# Side-chain swaps in a helical minibinder against a monooxygenase reductase

A protein surface rich in charged side chains and loops poses a chemical problem: its polar groups are already well served by water, and a binder must repay the cost of displacing that water. The site examined here, on the reductase component of 3-hydroxy-9,10-secoandrosta-1,3,5(10)-triene-9,17-dione monooxygenase from Chloroflexota, mixed acidic and basic residues with a few nonpolar ones. A 78-residue minibinder faced it with two helices.

Target sequence: MDNALKKTVLRLFTYGLYAATTKQGDDVGVMTVNWLTQCSFDPPLLALAVEADSHSRQVIEASGTFALNLYESGQRELAGSLGRTFRKHPEKITEVAWQPGPATGSPLLENALGWVECKVTSSLPTGDHILFVAEVVEAGLNREGVPLTLKETGFKYAG

Starting binder sequence: SEAERRKQSRADHRRLAQLQFILRRSRRELARTQRDLAATDDGSGAATEYREHITDYKNNITRVQRLIAETQAAIAAN

The predicted pose of the binder on its target:
Amino acid sequence: MDNALKKTVLRLFTYGLYAATTKQGDDVGVMTVNWLTQCSFDPPLLALAVEADSHSRQVIEASGTFALNLYESGQRELAGSLGRTFRKHPEKITEVAWQPGPATGSPLLENALGWVECKVTSSLPTGDHILFVAEVVEAGLNREGVPLTLKETGFKYAG
Amino acid sequence: SEAERRKQSRADHRRLAQLQFILRRSRRELARTQRDLAATDDGSGAATEYREHITDYKNNITRVQRLIAETQAAIAAN
Repeated sequence: MDNALKKTVLRLFTYGLYAATTKQGDDVGVMTVNWLTQCSFDPPLLALAVEADSHSRQVIEASGTFALNLYESGQRELAGSLGRTFRKHPEKITEVAWQPGPATGSPLLENALGWVECKVTSSLPTGDHILFVAEVVEAGLNREGVPLTLKETGFKYAG
Repeated sequence: SEAERRKQSRADHRRLAQLQFILRRSRRELARTQRDLAATDDGSGAATEYREHITDYKNNITRVQRLIAETQAAIAAN
């Protein structure tokens, strides 16, 4: 298999772009993610792949919960800022305004278009990621708008 | 106004607590990674990765300490 062609084709998939947020006590995680899909209507389930070697993965496992915050079109800089690793920029969560979610306590970003709160129902190691399957337990919309896509940003989070 | 000053003070104290937690966690990760490096063959790919992570932790600790000092100064000035 041609590795350059594989990367090219994998980057043709359409992705949204979201801030995954999670909290266990004072330990708060945030990361920009794009490997997300809905996988059931009843119960309403999402599948989110999170880098296994990430701070947010550890906090999601400890809390059993997370939120997904939809970026709005035009928020490339915010998505890039929150996409930096905890190891290099652990202070990034202190640079955004958030409120604890009513169902899980997960941070809900005030600048997000909208959000869902999720409770993890199962997980699966998927190579260098963990796939979390989670039930949507609360949802909110901060404003009407157009969601940010990976394509709009030019970021290379696939392939 | 006084209400705005009180809001800002509460926000600064919450920010300070968050930064102090981040500093403690980063120091634990640094110490763990330094131990892992000491137990690793010097020429291995794992050792190279540990050295890069150690550099990152040291840099972020320095930056977080500066932010703590700035936040403490803001609290004191309010």

All structures and binding changes described here were computed predictions, and none was measured experimentally. Each design was made from, and compared with, the best one up to that point, called the template.

## 1. R25Y

Arg25, on the binder's first helix, formed a salt bridge with target Asp27, hydrogen-bonded to Gln58 and lay against His55 and Phe86. The swap to tyrosine was predicted to strengthen binding, and this design became the template. Tyr25 gave up both polar interactions but stayed against His55 and Phe86, suggesting that a ring suited these aromatic neighbours better than a flexible, charged chain.

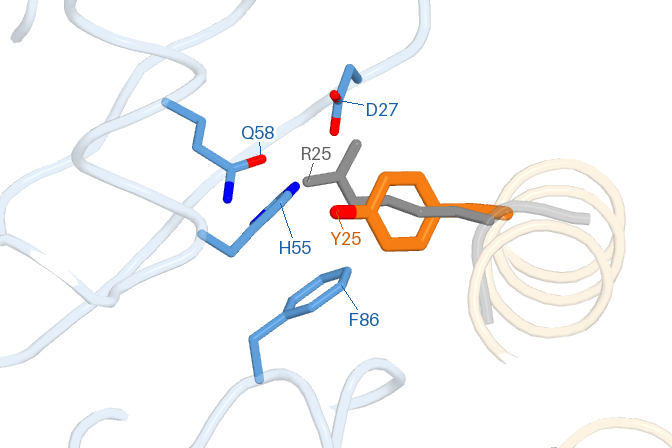
R25Y beside target Asp27, His55, Gln58 and Phe86, with the old side chain in gray, the new one in orange and target residues in blue. Throughout, dashed lines are the polar contacts of just the one model drawn; the text goes by what most predictions agree on, which may be fewer bonds.

## 2. Y57D

Tyr57, on the binder's second helix, rested against target Arg87. Aspartate in its place was predicted to weaken binding greatly. Despite its complementary charge, Asp57 made no lasting target contact, and binder Asp56 lost its salt bridge to Arg87. The broad tyrosine ring probably supported the arginine in a way that a short carboxylate side chain could not.

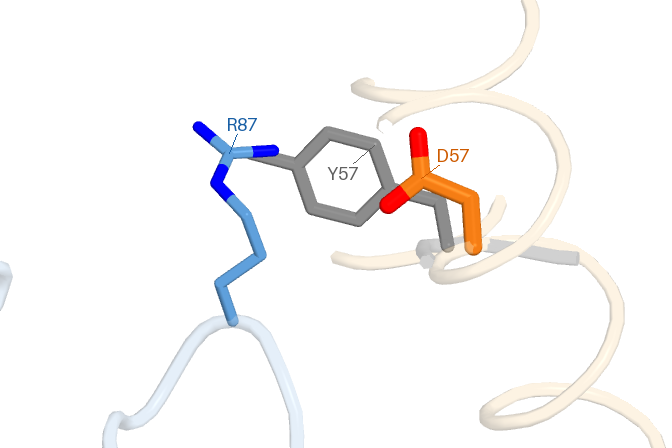
The Y57D swap beside target Arg87.

## 3. H53E

Binder His53, one helical turn from Tyr57, also lay against target Arg87. With glutamate here, predicted binding was much weaker. Glu53 still touched Arg87 but formed no salt bridge, and binder Arg15 lost a hydrogen bond to target Thr94. Another acid among binder Glu49, Glu52 and Asp56 may have been costly, although the contacts did not clearly explain so large a drop.

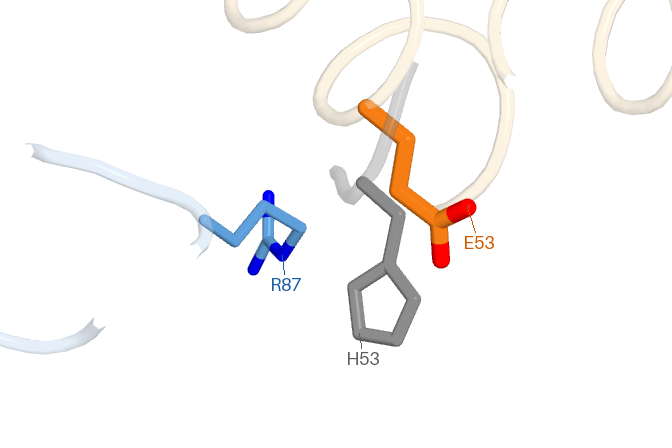
The H53E swap with target Arg87.

## 4. Y25Q + Y57L

Two binder tyrosines were exchanged: Tyr25, which met target His55 and Phe86, and Tyr57, which met Arg87. Together the swaps were predicted to weaken binding. Neither Gln25 nor Leu57 held a steady contact, though binder Glu49 gained a salt bridge to Arg87. Lost aromatic packing was the likely cause, but the cost could not be divided between the positions.

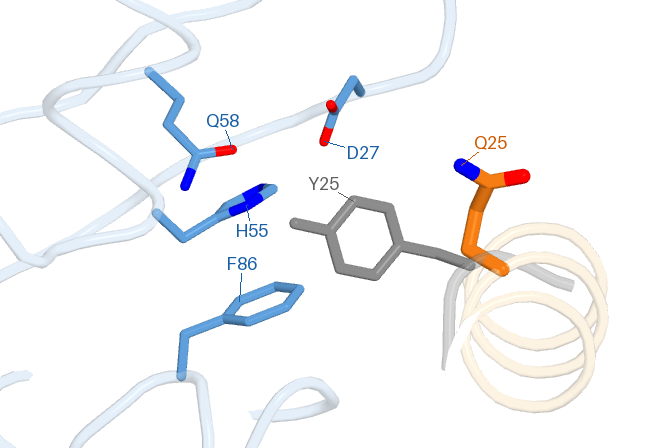
Y25Q near target Asp27, His55, Gln58 and Phe86.

## 5. R63N

On the second helix, binder Arg63 hydrogen-bonded to the backbone of target Lys88 and formed a salt bridge with Glu91. Asparagine weakened the predicted binding. Asn63 only grazed Glu91, presumably because a short, neutral amide lacked the reach and charge to engage both partners.

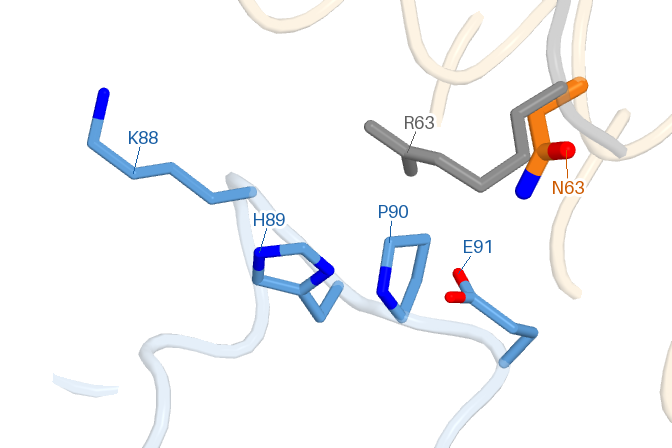
R63N alongside target Lys88, His89, Pro90 and Glu91.

## 6. R15K + D42P

Binder Arg15, on the first helix, lay against target Thr94 and hydrogen-bonded to its backbone and side chain, while Asp42, in a binder loop, had no stable target contact. The pair was predicted to strengthen binding, and both swaps entered the template. Lys15 stayed against Thr94 without the hydrogen bonds, and Pro42 remained out of contact, so the interface offered no clear explanation. Proline may have stiffened the loop, but neither swap was tested alone.

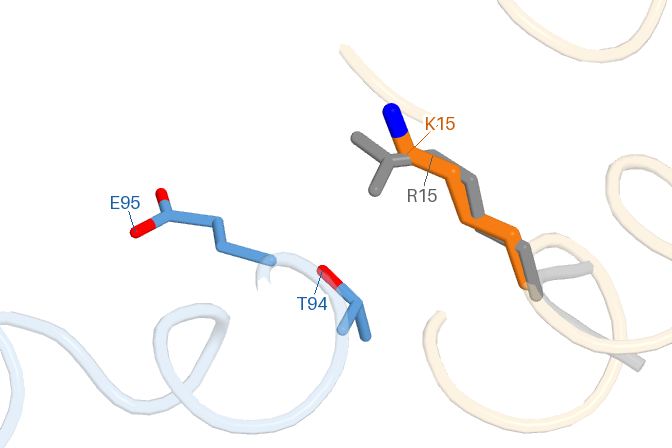
R15K next to target Thr94 and Glu95.

## 7. V64Y

Val64, on the binder's second helix, made only glancing contact with target Pro90. Tyrosine was predicted to weaken binding severely. The binder could no longer be placed reliably on the target, so no new contacts could be assigned. One possibility was that the bulky ring crowded the interface or the binder's own helices.

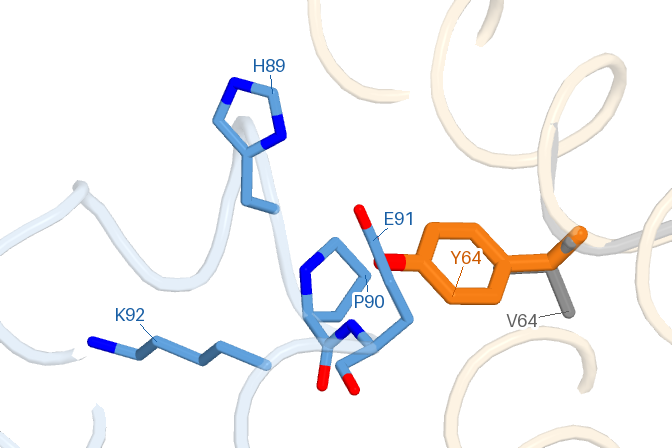
V64Y laid onto the template's pose, near target His89, Pro90, Glu91 and Lys92.

## 8. F21Y + L67R

Binder Phe21 lay across target Asp26 and Asp27, and binder Leu67 rested on Glu91. Swapping both was predicted to weaken binding sharply. Yet polar contacts were gained: Tyr21 kept its packing and hydrogen-bonded to Asp27, Arg67 left Glu91 for a hydrogen bond to target Thr94, and binder Asp56 paired with target Lys88. These bonds may not have repaid the cost of shedding water, though neither swap could be singled out.

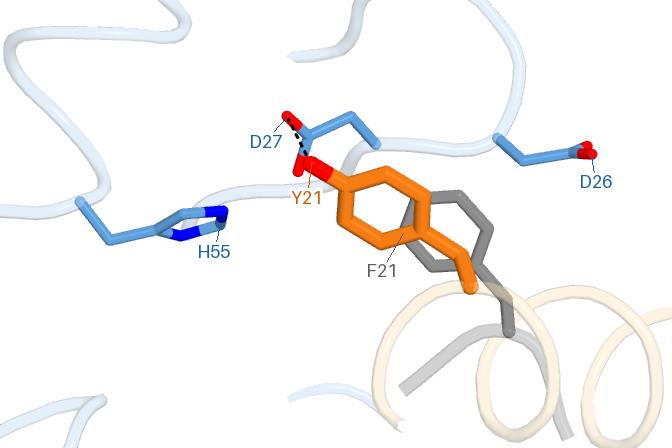
F21Y with target Asp26, Asp27 and His55.

## 9. Q18I

Gln18, on the binder's first helix, leaned on target Thr94. Isoleucine was predicted to strengthen binding and was carried forward in the template. Ile18 kept the Thr94 contact and also reached target Val28 and Trp98, probably covering a nonpolar patch that suited a branched hydrocarbon better than an amide. Elsewhere, binder Lys7 and Asp56 gained salt bridges to target Glu110 and Lys88, respectively, while binder Tyr25 lost touch with His55.

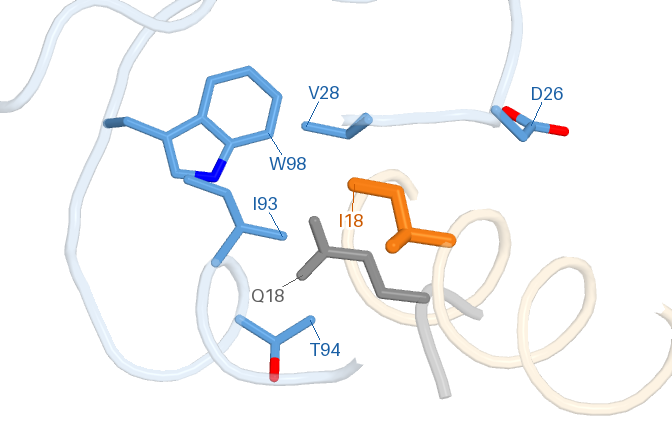
Q18I among target Asp26, Val28, Ile93, Thr94 and Trp98.

## 10. I22Y

Binder Ile22 sat against target Pro90 and Glu91. A tyrosine at this position was predicted to weaken binding. Tyr22 touched target Phe86, Pro90 and Ile93 and hydrogen-bonded to the backbone of Val28, while binder Asp56 lost its salt bridge to Lys88. The wider contacts did not account for the result, but fitting the larger ring may have strained the surrounding interface.

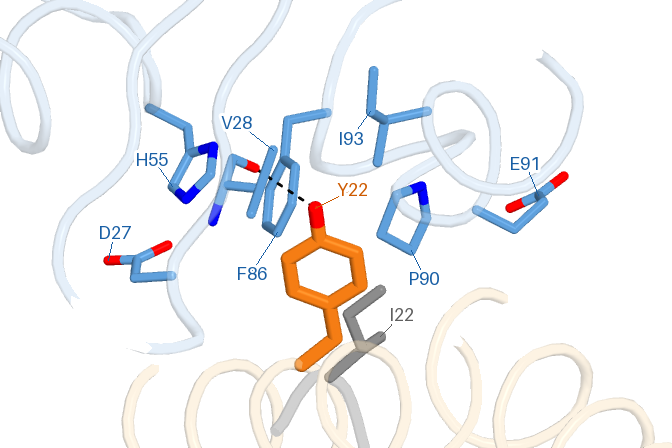
I22Y amid target Val28, Phe86, Pro90, Glu91 and Ile93.

## 11. Y57Q + R63F

In the template, binder Tyr57 lay against target Arg87, and binder Arg63 engaged both the Lys88 backbone and Glu91. The double swap was predicted to weaken binding drastically, and no dependable arrangement of the complex emerged. Glutamine offered no ring to Arg87, and phenylalanine could supply neither a side-chain hydrogen bond nor a charge, so either loss or both could have been responsible.

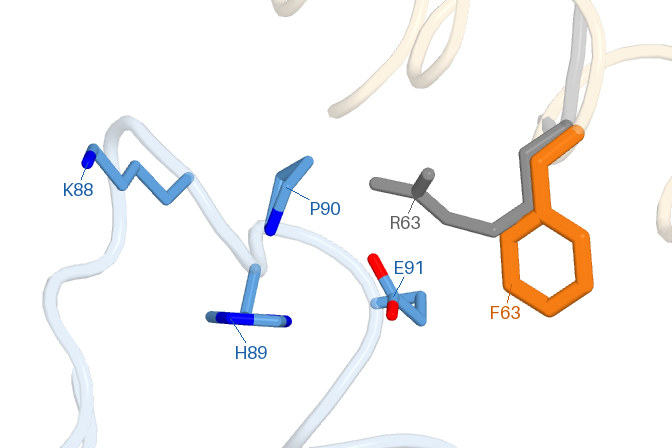
R63F near target Lys88, His89, Pro90 and Glu91.

## 12. A17I + D56E

Binder Ala17 just brushed target Asp26, while binder Asp56 formed salt bridges with Arg87 and Lys88. These swaps left predicted binding essentially unchanged, and the template was kept. Ile17 made fuller contact with Asp26. Glu56 retained the bridge to Arg87 but merely lay against Lys88. Both swaps may have been neutral, or small effects may have cancelled.

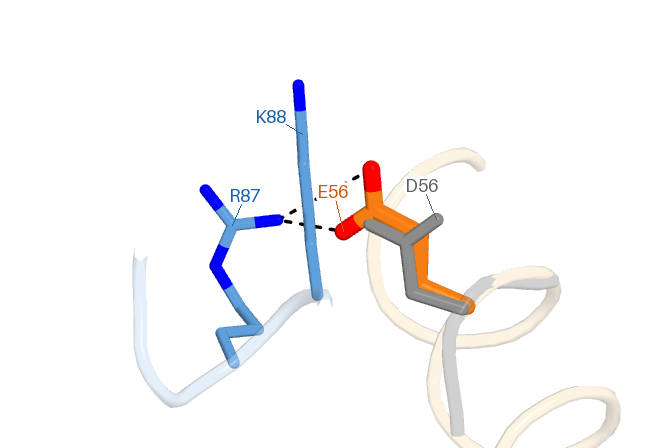
D56E beside target Arg87 and Lys88.

## 13. F21R + I22Q

These neighbours on the binder's first helix met different target segments, Phe21 touching Asp26 and Asp27, and Ile22 touching Pro90 and Glu91. Predicted binding weakened greatly when both were swapped. The binder's placement became too uncertain for contacts to be read. Removing adjacent nonpolar side chains likely cost more than any attraction between arginine and the aspartates could return.

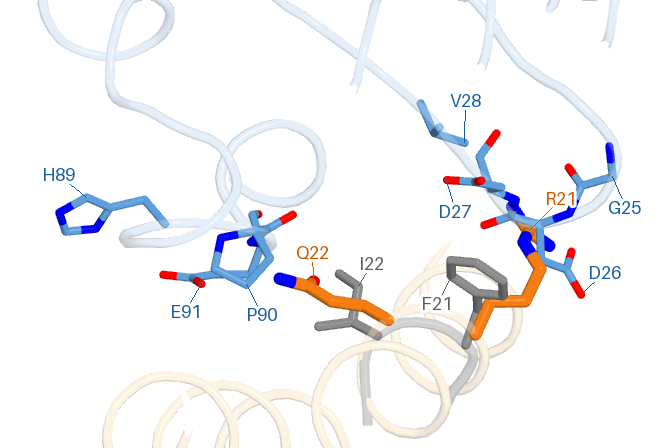
F21R + I22Q laid onto the template's pose, near target Asp26, Asp27, Val28, Pro90 and Glu91.

## 14. L19V

Leu19 was one of the binder side chains around target Thr94. Valine was predicted to make little difference to binding and was not adopted. The shorter Val19 scarcely reached Thr94, which suggested that close packing from this position contributed little.

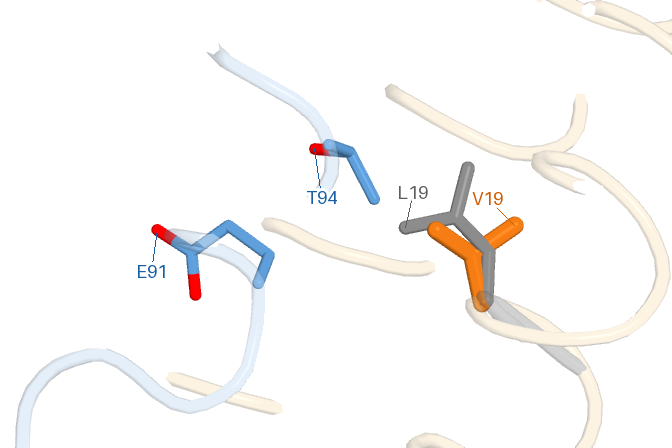
L19V with target Glu91 and Thr94.

## 15. K15S

Binder Lys15 also rested on target Thr94. With serine, predicted binding stayed about level, and the template stood. Ser15 still touched Thr94, so neither a long chain nor a positive charge appeared necessary here.

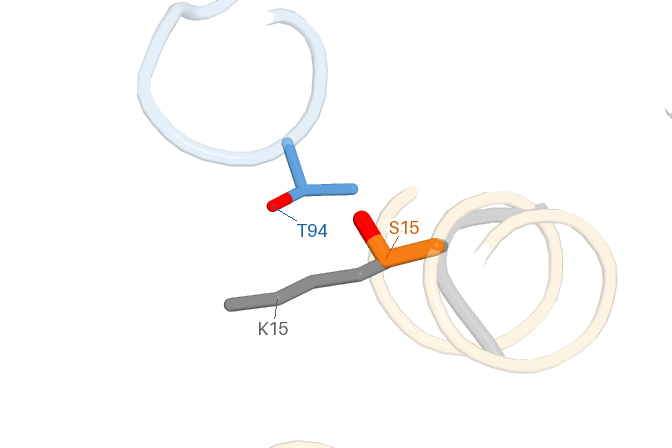
K15S next to target Thr94.

## 16. K7R + H53F

Binder Lys7 formed a salt bridge with target Glu110, and binder His53 lay against Arg87. The combination was predicted neither to strengthen nor to weaken binding appreciably, and it was not carried forward. Arg7 lost hold of the target, Phe53 kept the Arg87 contact, and binder Glu52 gained a salt bridge to target Lys88. The Glu110 bridge seemed dispensable, unless the other changes masked its loss.

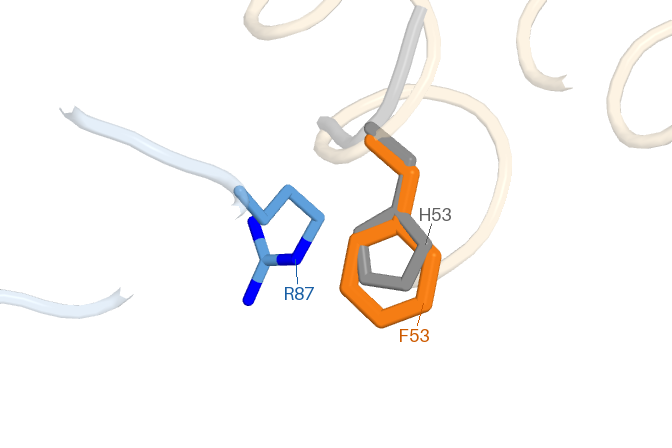
H53F beside target Arg87.

## 17. H53Q

Binder His53, which touched target Arg87, was next swapped alone for glutamine. Binding was predicted to remain much the same, so the template kept histidine. Gln53 preserved the contact with Arg87. Because glutamine closely matches glutamate in size, the loss in design 3 probably arose from negative charge, although the two were tested on different templates.

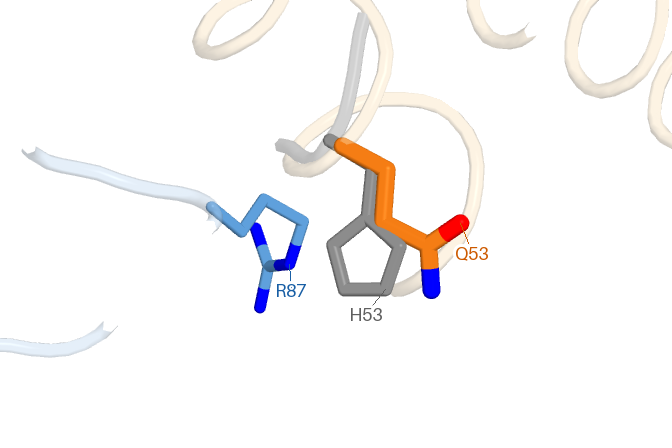
H53Q with target Arg87.

## 18. F21H

Binder Phe21, lying over target Asp26 and Asp27, was exchanged for histidine. Predicted binding hardly moved, and the template was retained. His21 kept both contacts and added a hydrogen bond to Asp27, while the salt bridges from binder Lys7 to Glu110 and from binder Asp56 to Lys88 disappeared. A polar ring thus seemed acceptable, hinting that the loss in design 8 came from L67R or from tyrosine's greater length.

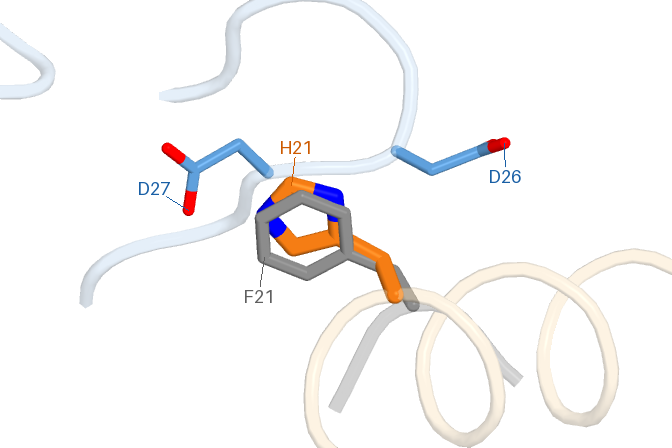
F21H beside target Asp26 and Asp27.

## The resulting binder and the target's preferences

The best design overall was design 9, which carried R15K + Q18I + R25Y + D42P. It was predicted to bind far more strongly than the starting binder, and its interface was modelled with confidence.

Final binder sequence: SEAERRKQSRADHRKLAILQFILRYSRRELARTQRDLAATDPGSGAATEYREHITDYKNNITRVQRLIAETQAAIAAN

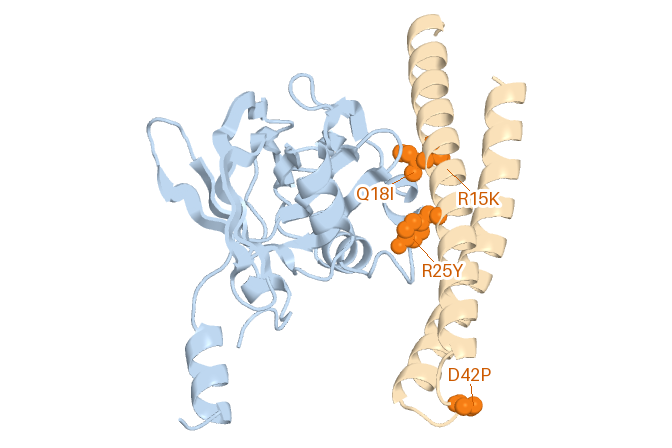
The whole final complex, with the target in pale blue, the binder in pale orange and the side chains that differ from the start as orange spheres.

On the binder's first helix, the predictions favored nonpolar and aromatic side chains of fitting size: Ile18 against target Val28, Thr94 and Trp98, Ile22 against Pro90 and Glu91, and Tyr25 against Phe86. At binder position 21, phenylalanine and histidine served about equally over target Asp26 and Asp27. Positions 15 and 19 tolerated smaller residues.

On the second helix, they favored Tyr57 against target Arg87 and the long, positive Arg63 spanning the Lys88 backbone and Glu91. Binder position 53 accepted histidine, glutamine and, in a paired swap, phenylalanine. Binder Asn60 hydrogen-bonded to the Arg87 backbone but was never varied, and Leu67, against target Glu91, was never varied alone.

The predictions disfavored aspartate at binder position 57 and glutamate at 53, despite the nearby target arginine, as well as a bulky tyrosine at 22 or 64, a short amide at 63, and flexible polar chains at 21 and 22 together. Charged as this site was, they mainly favored well-fitted packing supported by the polar contacts of Arg63, and extra hydrogen bonds or opposite charges gave no assurance of stronger predicted binding.